# Nanobody variants against a Neoroseomonas PqqD family protein

The target was a PqqD family protein from Neoroseomonas. Its site was mostly helical, combining hydrophobic side chains, exposed backbone and several glutamates. All structures and binding effects described here came from computational prediction, not from experiments.

Target sequence: MTVSISVFCPTDCFRLEPGVRLRPVPELGHCLAYTPARPALHRLNPSAWLLAELADGRPLAAIAADFGEAMAEIGGEAKLSDVEAALVGLIELGIVGKLATPATEGSQNA

Starting nanobody (VHH): EVQLVESGGGLVQAGGSLRLSCVASGITFGLGAMAWYRQPPGNERDWVATIIFTRTFYADSVKGRFTVSRDNAKNTLYLQMNSLEPEDTATYYCWDQRYDIWGQGTLVTVSS

Predicted starting complex, target first:
Amino acid sequence: MTVSISVFCPTDCFRLEPGVRLRPVPELGHCLAYTPARPALHRLNPSAWLLAELADGRPLAAIAADFGEAMAEIGGEAKLSDVEAALVGLIELGIVGKLATPATEGSQNA
Amino acid sequence: EVQLVESGGGLVQAGGSLRLSCVASGITFGLGAMAWYRQPPGNERDWVATIIFTRTFYADSVKGRFTVSRDNAKNTLYLQMNSLEPEDTATYYCWDQRYDIWGQGTLVTVSS
Repeated sequence: MTVSISVFCPTDCFRLEPGVRLRPVPELGHCLAYTPARPALHRLNPSAWLLAELADGRPLAAIAADFGEAMAEIGGEAKLSDVEAALVGLIELGIVGKLATPATEGSQNA
Repeated sequence: EVQLVESGGGLVQAGGSLRLSCVASGITFGLGAMAWYRQPPGNERDWVATIIFTRTFYADSVKGRFTVSRDNAKNTLYLQMNSLEPEDTATYYCWDQRYDIWGQGTLVTVSS
């Protein structure tokens, strides 16, 4: 079924995992993420840090739009696939979680 | 090549305001953080403020008084300093995290 095209639906929502703490280290231009369920400190570069902050329960479509807007403001660009890949990484580290898909009118057929 | 040039420093009385500018050349502002640091006379360089994308962060000693901002069209980073105190006297430096480069600094002297 899934491959490397798209891992999530645009309506999938994301949030920090319970108990995860983000500690900005703006002096050094990064953020530390503490994952209590699997105790560890993770260093998040500016892009990963922004994505972790955008993961406040909003859907992927909104995360990608806001991330893309931030990138455009500084002369960069971001593809949806880059945002998805970064979110997968944050999920694998236990920093971000995908929320249960809300009941929707049409079921997914793809 | 890649350069950061600060300006806007000078002598100001306590309670006054100044706006510092940092113009980047040879690059556009990028994905990394940009920050202001300051070095008081005879002391180590201290962090002042950082901007990452549109997010801003401040040292406790300047929070509420200083504002960092960016104008991408002018490739310029700003530091608005209000309610200045003698303890703010320092050479202020601009730093780009991505290239790990510093400007030459601009001196701010706050008289009592």

Residues are numbered sequentially along each chain, not by an antibody scheme. In the starting binder, CDR2 made most of the contacts, reaching from target Pro24 to Ile74. Framework Tyr37 hydrogen-bonded to the backbone of target Glu27, and framework Trp47 lay against target Pro26 and Glu27.

1. Leu31Tyr, Thr54Ser and Arg55Pro in the binder gave a predicted binding far poorer than the start's. Leu31 had rested on target Met71 and Ile74, Thr54 had grazed target Glu73, and Arg55 had formed a salt bridge with target Glu53. The variant could not be placed reliably. Proline removed the charge and may also have distorted CDR2.

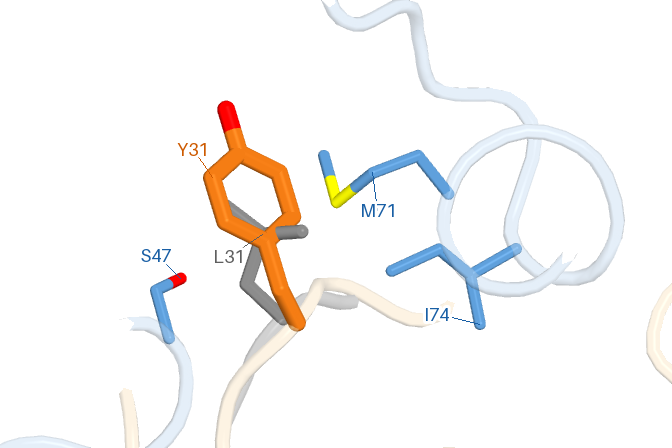
Leu31Tyr, with the old side chain in gray, the new one in orange, and target Ser47, Met71 and Ile74 in blue. Each close-up shows one of several predicted models, with close polar atoms joined by dashes; a bond that most other predictions lack is treated as absent in the text.

2. When Thr50Tyr was introduced into the starting design, predicted binding declined sharply. Thr50 had sat against target Pro26 and hydrogen-bonded to its backbone. With tyrosine, no dependable complex emerged, suggesting that a large ring could not fit where the short hydroxyl side chain had.

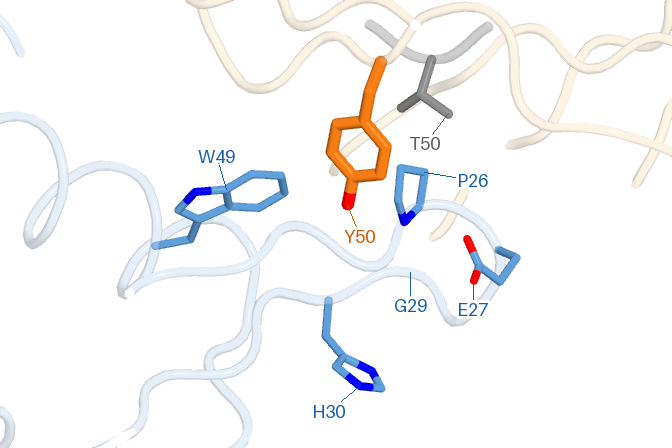
Thr50Tyr beside target Pro26, Glu27 and Trp49.

3. Once Phe53Leu, Arg55Ser and Trp95Glu were made, the modelled interaction was severely undermined. Phe53 had covered target Leu50, Ala70 and Ile74, Arg55 had paired with target Glu53, and Trp95 in CDR3 had met target Leu28. The binding mode became uncertain, plausibly because two aromatic contacts and a salt bridge went at once.

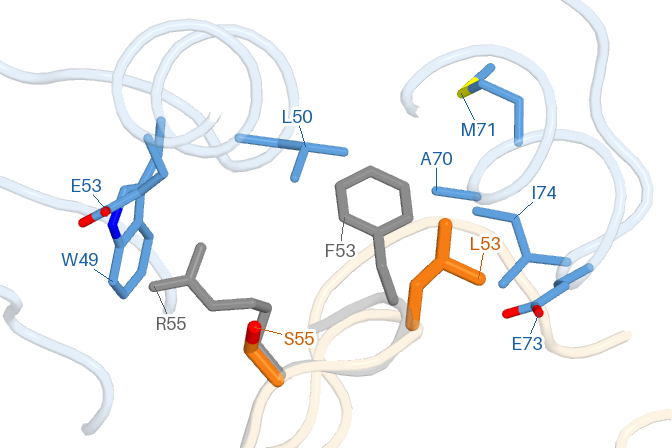
Phe53Leu and Arg55Ser, overlaid on the earlier pose, with target Leu50, Glu53 and Ile74.

4. The binder received Thr50Ile, Ile52Leu and Arg55Gly, and the predicted outcome was a steep decline. Ile52 had lain against target Pro46 and Trp49, but the variant found no convincing position. It lacked both the hydroxyl that bonded to target Pro26 and the charge facing target Glu53, so the blame could not be assigned to one swap.

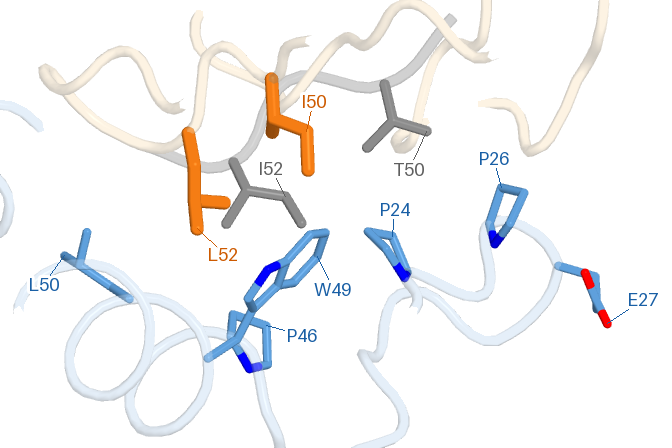
Ile52Leu and Thr50Ile near target Pro26, Pro46 and Trp49.

5. Tyr99Asn rendered the binder more potent than the starting design, by prediction. Neither side chain at this CDR3 position touched the target consistently, and binder Phe57 lost its contact with target Pro24, so the contacts did not explain the gain. The swap was carried forward.

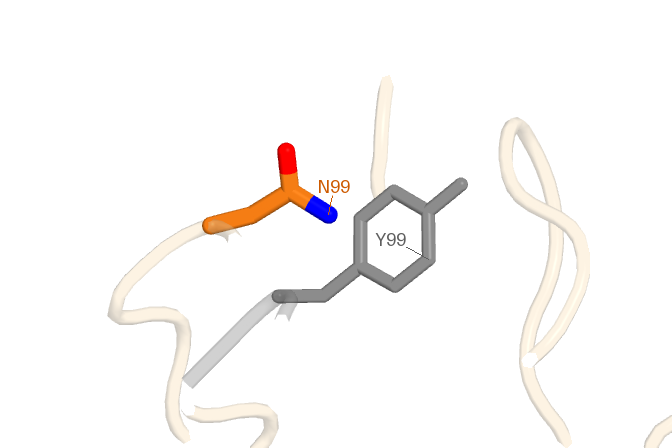
Tyr99Asn, with no target residue close enough to be drawn.

6. Where Leu31Asp, Phe57Trp and Arg98Phe were made, computed affinity climbed. In CDR1, Asp31 kept leucine's contact with target Met71 and traded the one with Ile74 for a hydrogen bond to target Ser47. Trp57 covered target Pro26 and Trp49 as phenylalanine had, while position 98 still made no lasting contact. Binder Gln97 newly met target Gly29 and bonded to its backbone. The added hydrogen bonds may have helped, and all three swaps joined Asn99 in the best design so far.

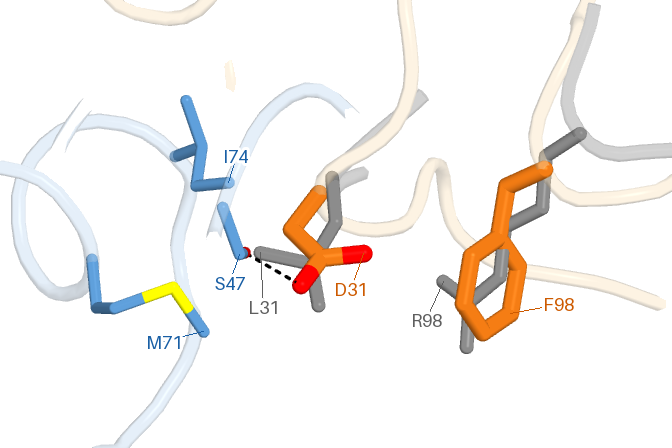
Leu31Asp and Arg98Phe, with target Ser47, Met71 and Ile74.

7. Asp31Leu, Trp57Tyr and Gln97Arg made what was predicted to be a much poorer binder than the best design so far. Leu31 lost the bond to target Ser47 and only brushed Ile74. Arg97 bonded to the backbone of target Leu28 instead of Gly29 and, like binder Ile52, lost target Pro46. New contacts from Tyr57 to target Pro24 and from Phe98 to target Pro46 apparently did not compensate.

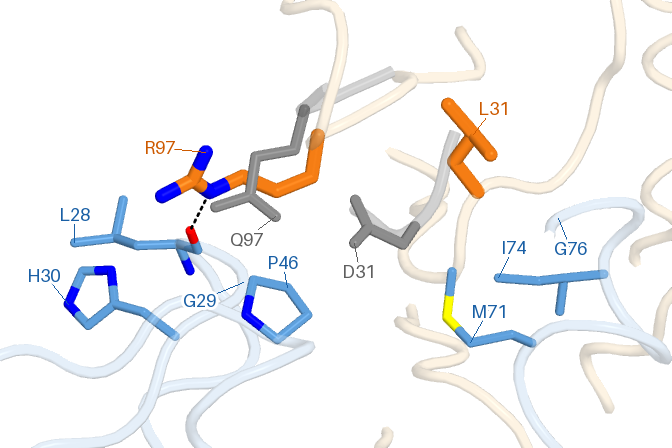
Gln97Arg and Asp31Leu, with target Leu28, Gly29, Pro46 and Ile74.

8. When Asp31Gly, Ile52Val and Arg55Ile were introduced, expected binding fell far below that of the best design so far. The swaps removed the partners of target Ser47 and Glu53 and shortened the side chain against target Pro46 and Trp49. These losses together may explain why no reliable arrangement remained.

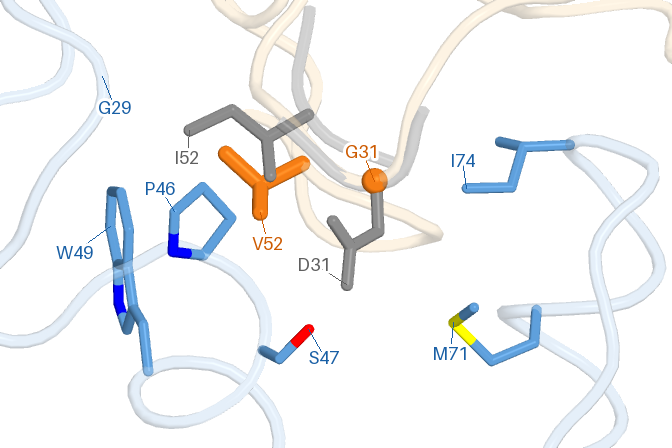
Ile52Val and Asp31Gly near target Pro46, Ser47 and Trp49.

9. Once Ala33Leu, Thr54Tyr and Gln97Glu were made, the predicted interaction was greatly weakened. Leu33 pressed on target Gly29 and Pro46, which alanine had only skimmed, and Tyr54 reached target Ala70 as well as Glu73. Glu97, however, lost the backbone bond to target Gly29 and the contact with Pro46. Leucine may have crowded it out, or its charge may have suited this acidic site poorly.

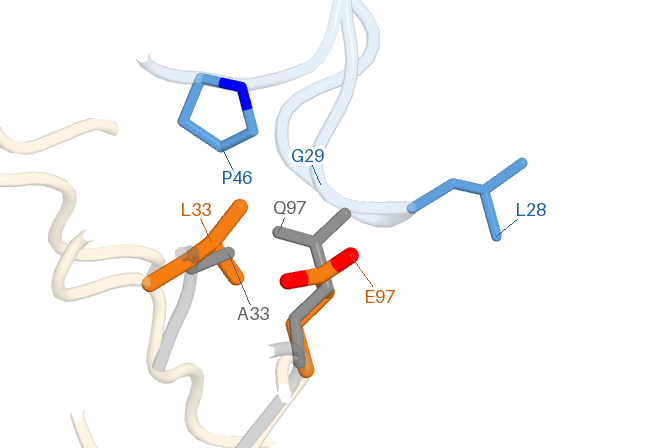
Gln97Glu and Ala33Leu beside target Leu28, Gly29 and Pro46.

10. Phe53Ala, Thr54Ser and Gln97Ser were applied, and the computed result was a large decline in binding. In the best design so far, Phe53 sat among target Pro46, Ser47, Leu50, Ala70, Met71 and Ile74, Thr54 touched target Glu73, and Gln97 bonded to target Gly29. The variant had no trustworthy placement, probably because the smaller side chains left much of this surface uncovered.

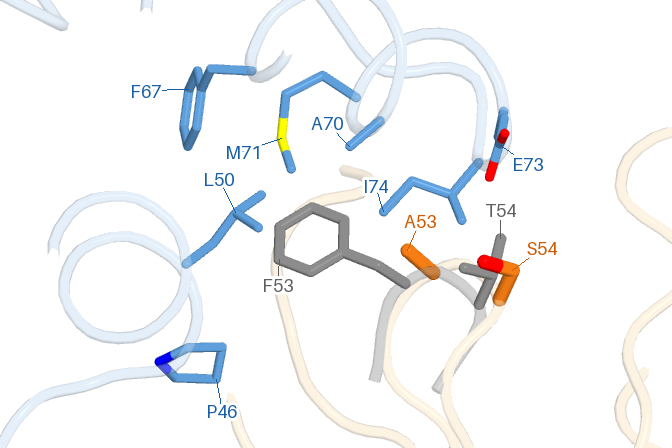
Phe53Ala and Thr54Ser, with target Leu50, Ala70, Glu73 and Ile74.

11. Asp31Glu, Ile52Leu and Arg55Gly left the binder far less potent in the prediction, with no settled position on the target. The first two swaps kept the chemistry facing target Ser47, Pro46 and Trp49 but altered its reach or branching. Glycine removed the salt bridge to target Glu53 and may have loosened CDR2.

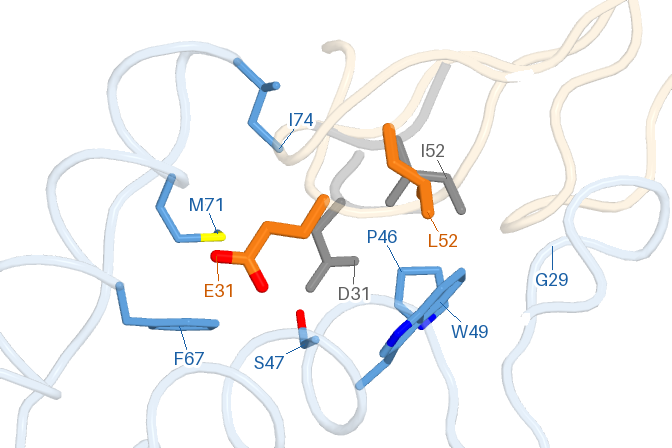
Ile52Leu and Asp31Glu, overlaid on the earlier pose, with target Pro46, Ser47 and Trp49.

12. Where Trp57Phe was made, predicted affinity dropped. Both rings lay against target Pro26 and Trp49, so the broader indole presumably covered the same partners better. This single reversal suggested that Trp57 had contributed to the gain in variant 6.

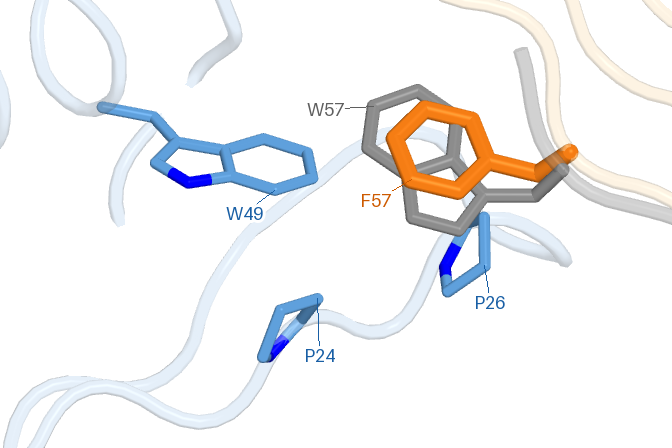
Trp57Phe beside target Pro24, Pro26 and Trp49.

13. Phe53Ile produced a far poorer predicted binder than the best design so far. Isoleucine kept the ring's hydrophobic partners but lost target Ser47. Elsewhere, binder Gln97 lost its bond to target Gly29, binder Ala33 closed on that glycine, and binder Asn72 bonded to the backbone of target Ile74. Replacing a flat ring with a branched side chain may have shifted how the binder sat.

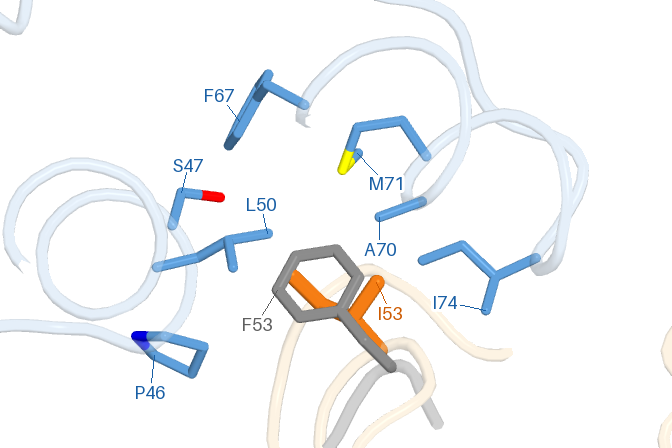
Phe53Ile among target Pro46, Ser47, Leu50, Met71 and Ile74.

14. When Asp31Thr, Ala33Met and Gln97Ile were introduced, modelled binding declined. Met33 leaned on target Pro46 and Ile97 still touched target Gly29, but the hydrogen bonds to target Ser47 and Gly29 disappeared. Framework Arg70 and Asn72 also lost target Ile74. Nonpolar bulk seemed a poor substitute for the polar contacts.

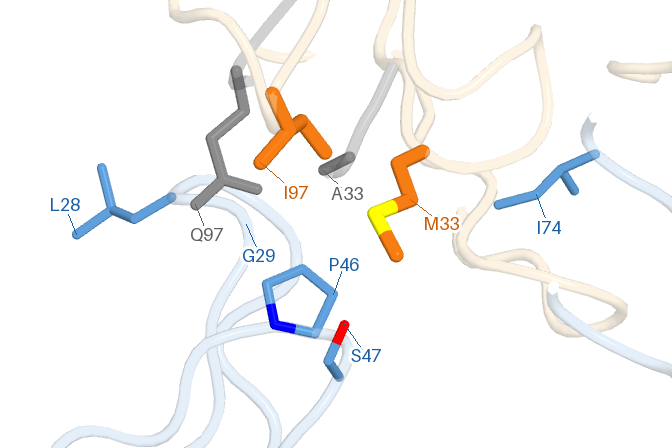
Gln97Ile and Ala33Met, with target Gly29, Pro46 and Ser47.

15. Once Ala33Val was made, the computed interaction was weakened. Valine met target Pro46 more fully than alanine had, yet binder Gln97 no longer nestled against target Gly29, and binder Arg70 lost target Ile74. Even modest added bulk at this CDR1 position appeared to disturb other contacts.

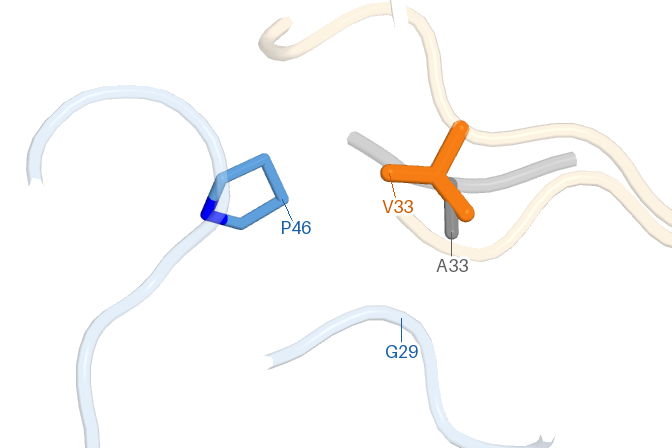
Ala33Val beside target Gly29 and Pro46.

16. The binder was given Asp31Ser, Ala33Gly and Arg55Gly, and the expected outcome was a severe loss of binding. The old residues had bonded to target Ser47, skimmed target Gly29 and Pro46, and paired with target Glu53. No credible complex was obtained, perhaps because the salt bridge was gone and two glycines made the loops more flexible.

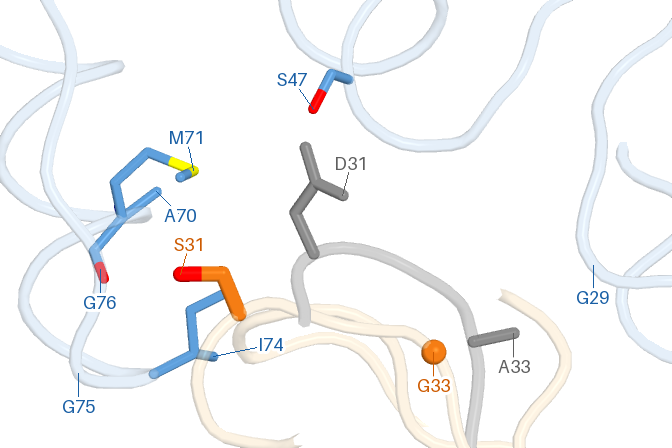
Asp31Ser and Ala33Gly, overlaid on the earlier pose, with target Gly29, Ser47 and Met71.

17. Asp31Gln, Ala33Ser and Trp57Asp were predicted to render the binder much less potent. Gln31 kept the bond to target Ser47 but lost Met71, and Ser33 settled on target Pro46. Asp57 held target Pro26 but lost Trp49, while binder Gln97 moved its backbone bonding from target Gly29 to Pro26 and Glu27. A small carboxylate was probably a poor match for the two rings tryptophan had covered.

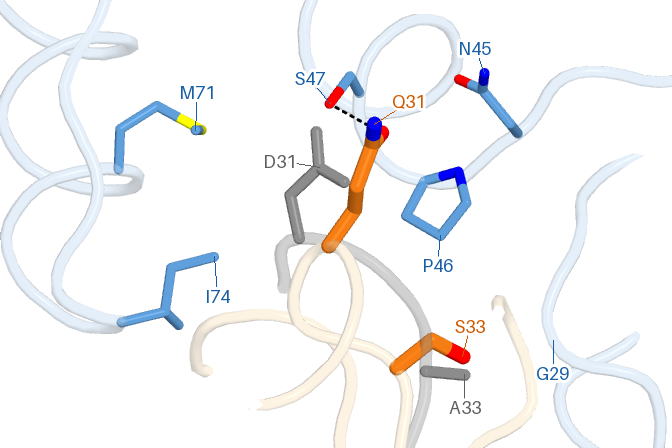
Asp31Gln and Ala33Ser near target Pro46, Ser47 and Met71.

18. Where Thr50Phe was made, modelled affinity fell steeply. Phenylalanine could not supply threonine's hydrogen bond to the backbone of target Pro26, and the binder's placement became unreliable. As with tyrosine in variant 2, the ring was probably too large for the space.

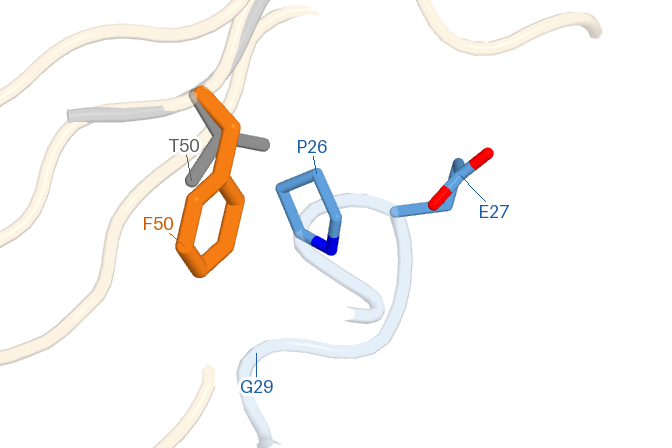
Thr50Phe, overlaid on the earlier pose, with target Pro26, Glu27 and Gly29.

The best design overall was variant 6, carrying Leu31Asp, Phe57Trp, Arg98Phe and Tyr99Asn. It was predicted to bind far better than the start, and its interface was modelled with confidence.

Final sequence: EVQLVESGGGLVQAGGSLRLSCVASGITFGDGAMAWYRQPPGNERDWVATIIFTRTWYADSVKGRFTVSRDNAKNTLYLQMNSLEPEDTATYYCWDQFNDIWGQGTLVTVSS

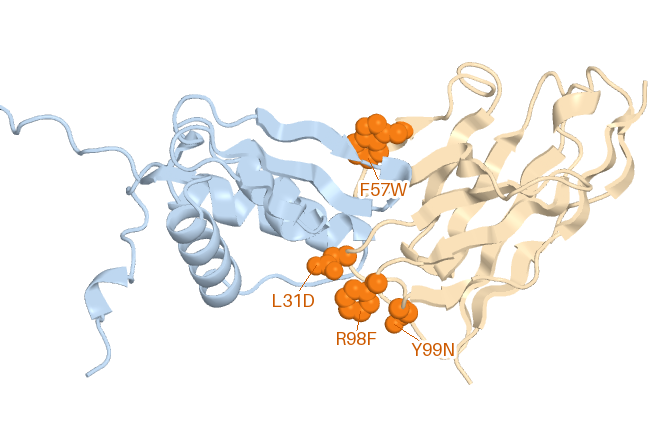
The final complex, with the target in pale blue, the binder in pale orange and the side chains that differ from the start as orange spheres.

Against this target, the predictions favored a binder anchored by CDR2. Single swaps supported small, hydrogen-bonding Thr50 against target Pro26, aromatic Phe53 in the hydrophobic patch around target Leu50 and Met71, and broad Trp57 over target Pro26 and Trp49. A positive Arg55 facing target Glu53 also looked important: every variant without it lacked a reliable placement, although it was never swapped alone. Binder Ile52 changed only alongside Arg55, so its own role remained open.

Around that core, the favored design used Asp31 and Gln97 to hydrogen-bond to target Ser47 and Gly29, with support only from combined swaps, and kept binder Ala33 small. It retained Tyr37, Trp47 and Trp95 along target Pro26 to Leu28, while binder Asn99 helped without any steady contact. The predictions argued against rings at binder position 50, added bulk at 33, smaller side chains at 53 or 57, and giving up the salt bridge or hydrogen bonds for more hydrophobic contact.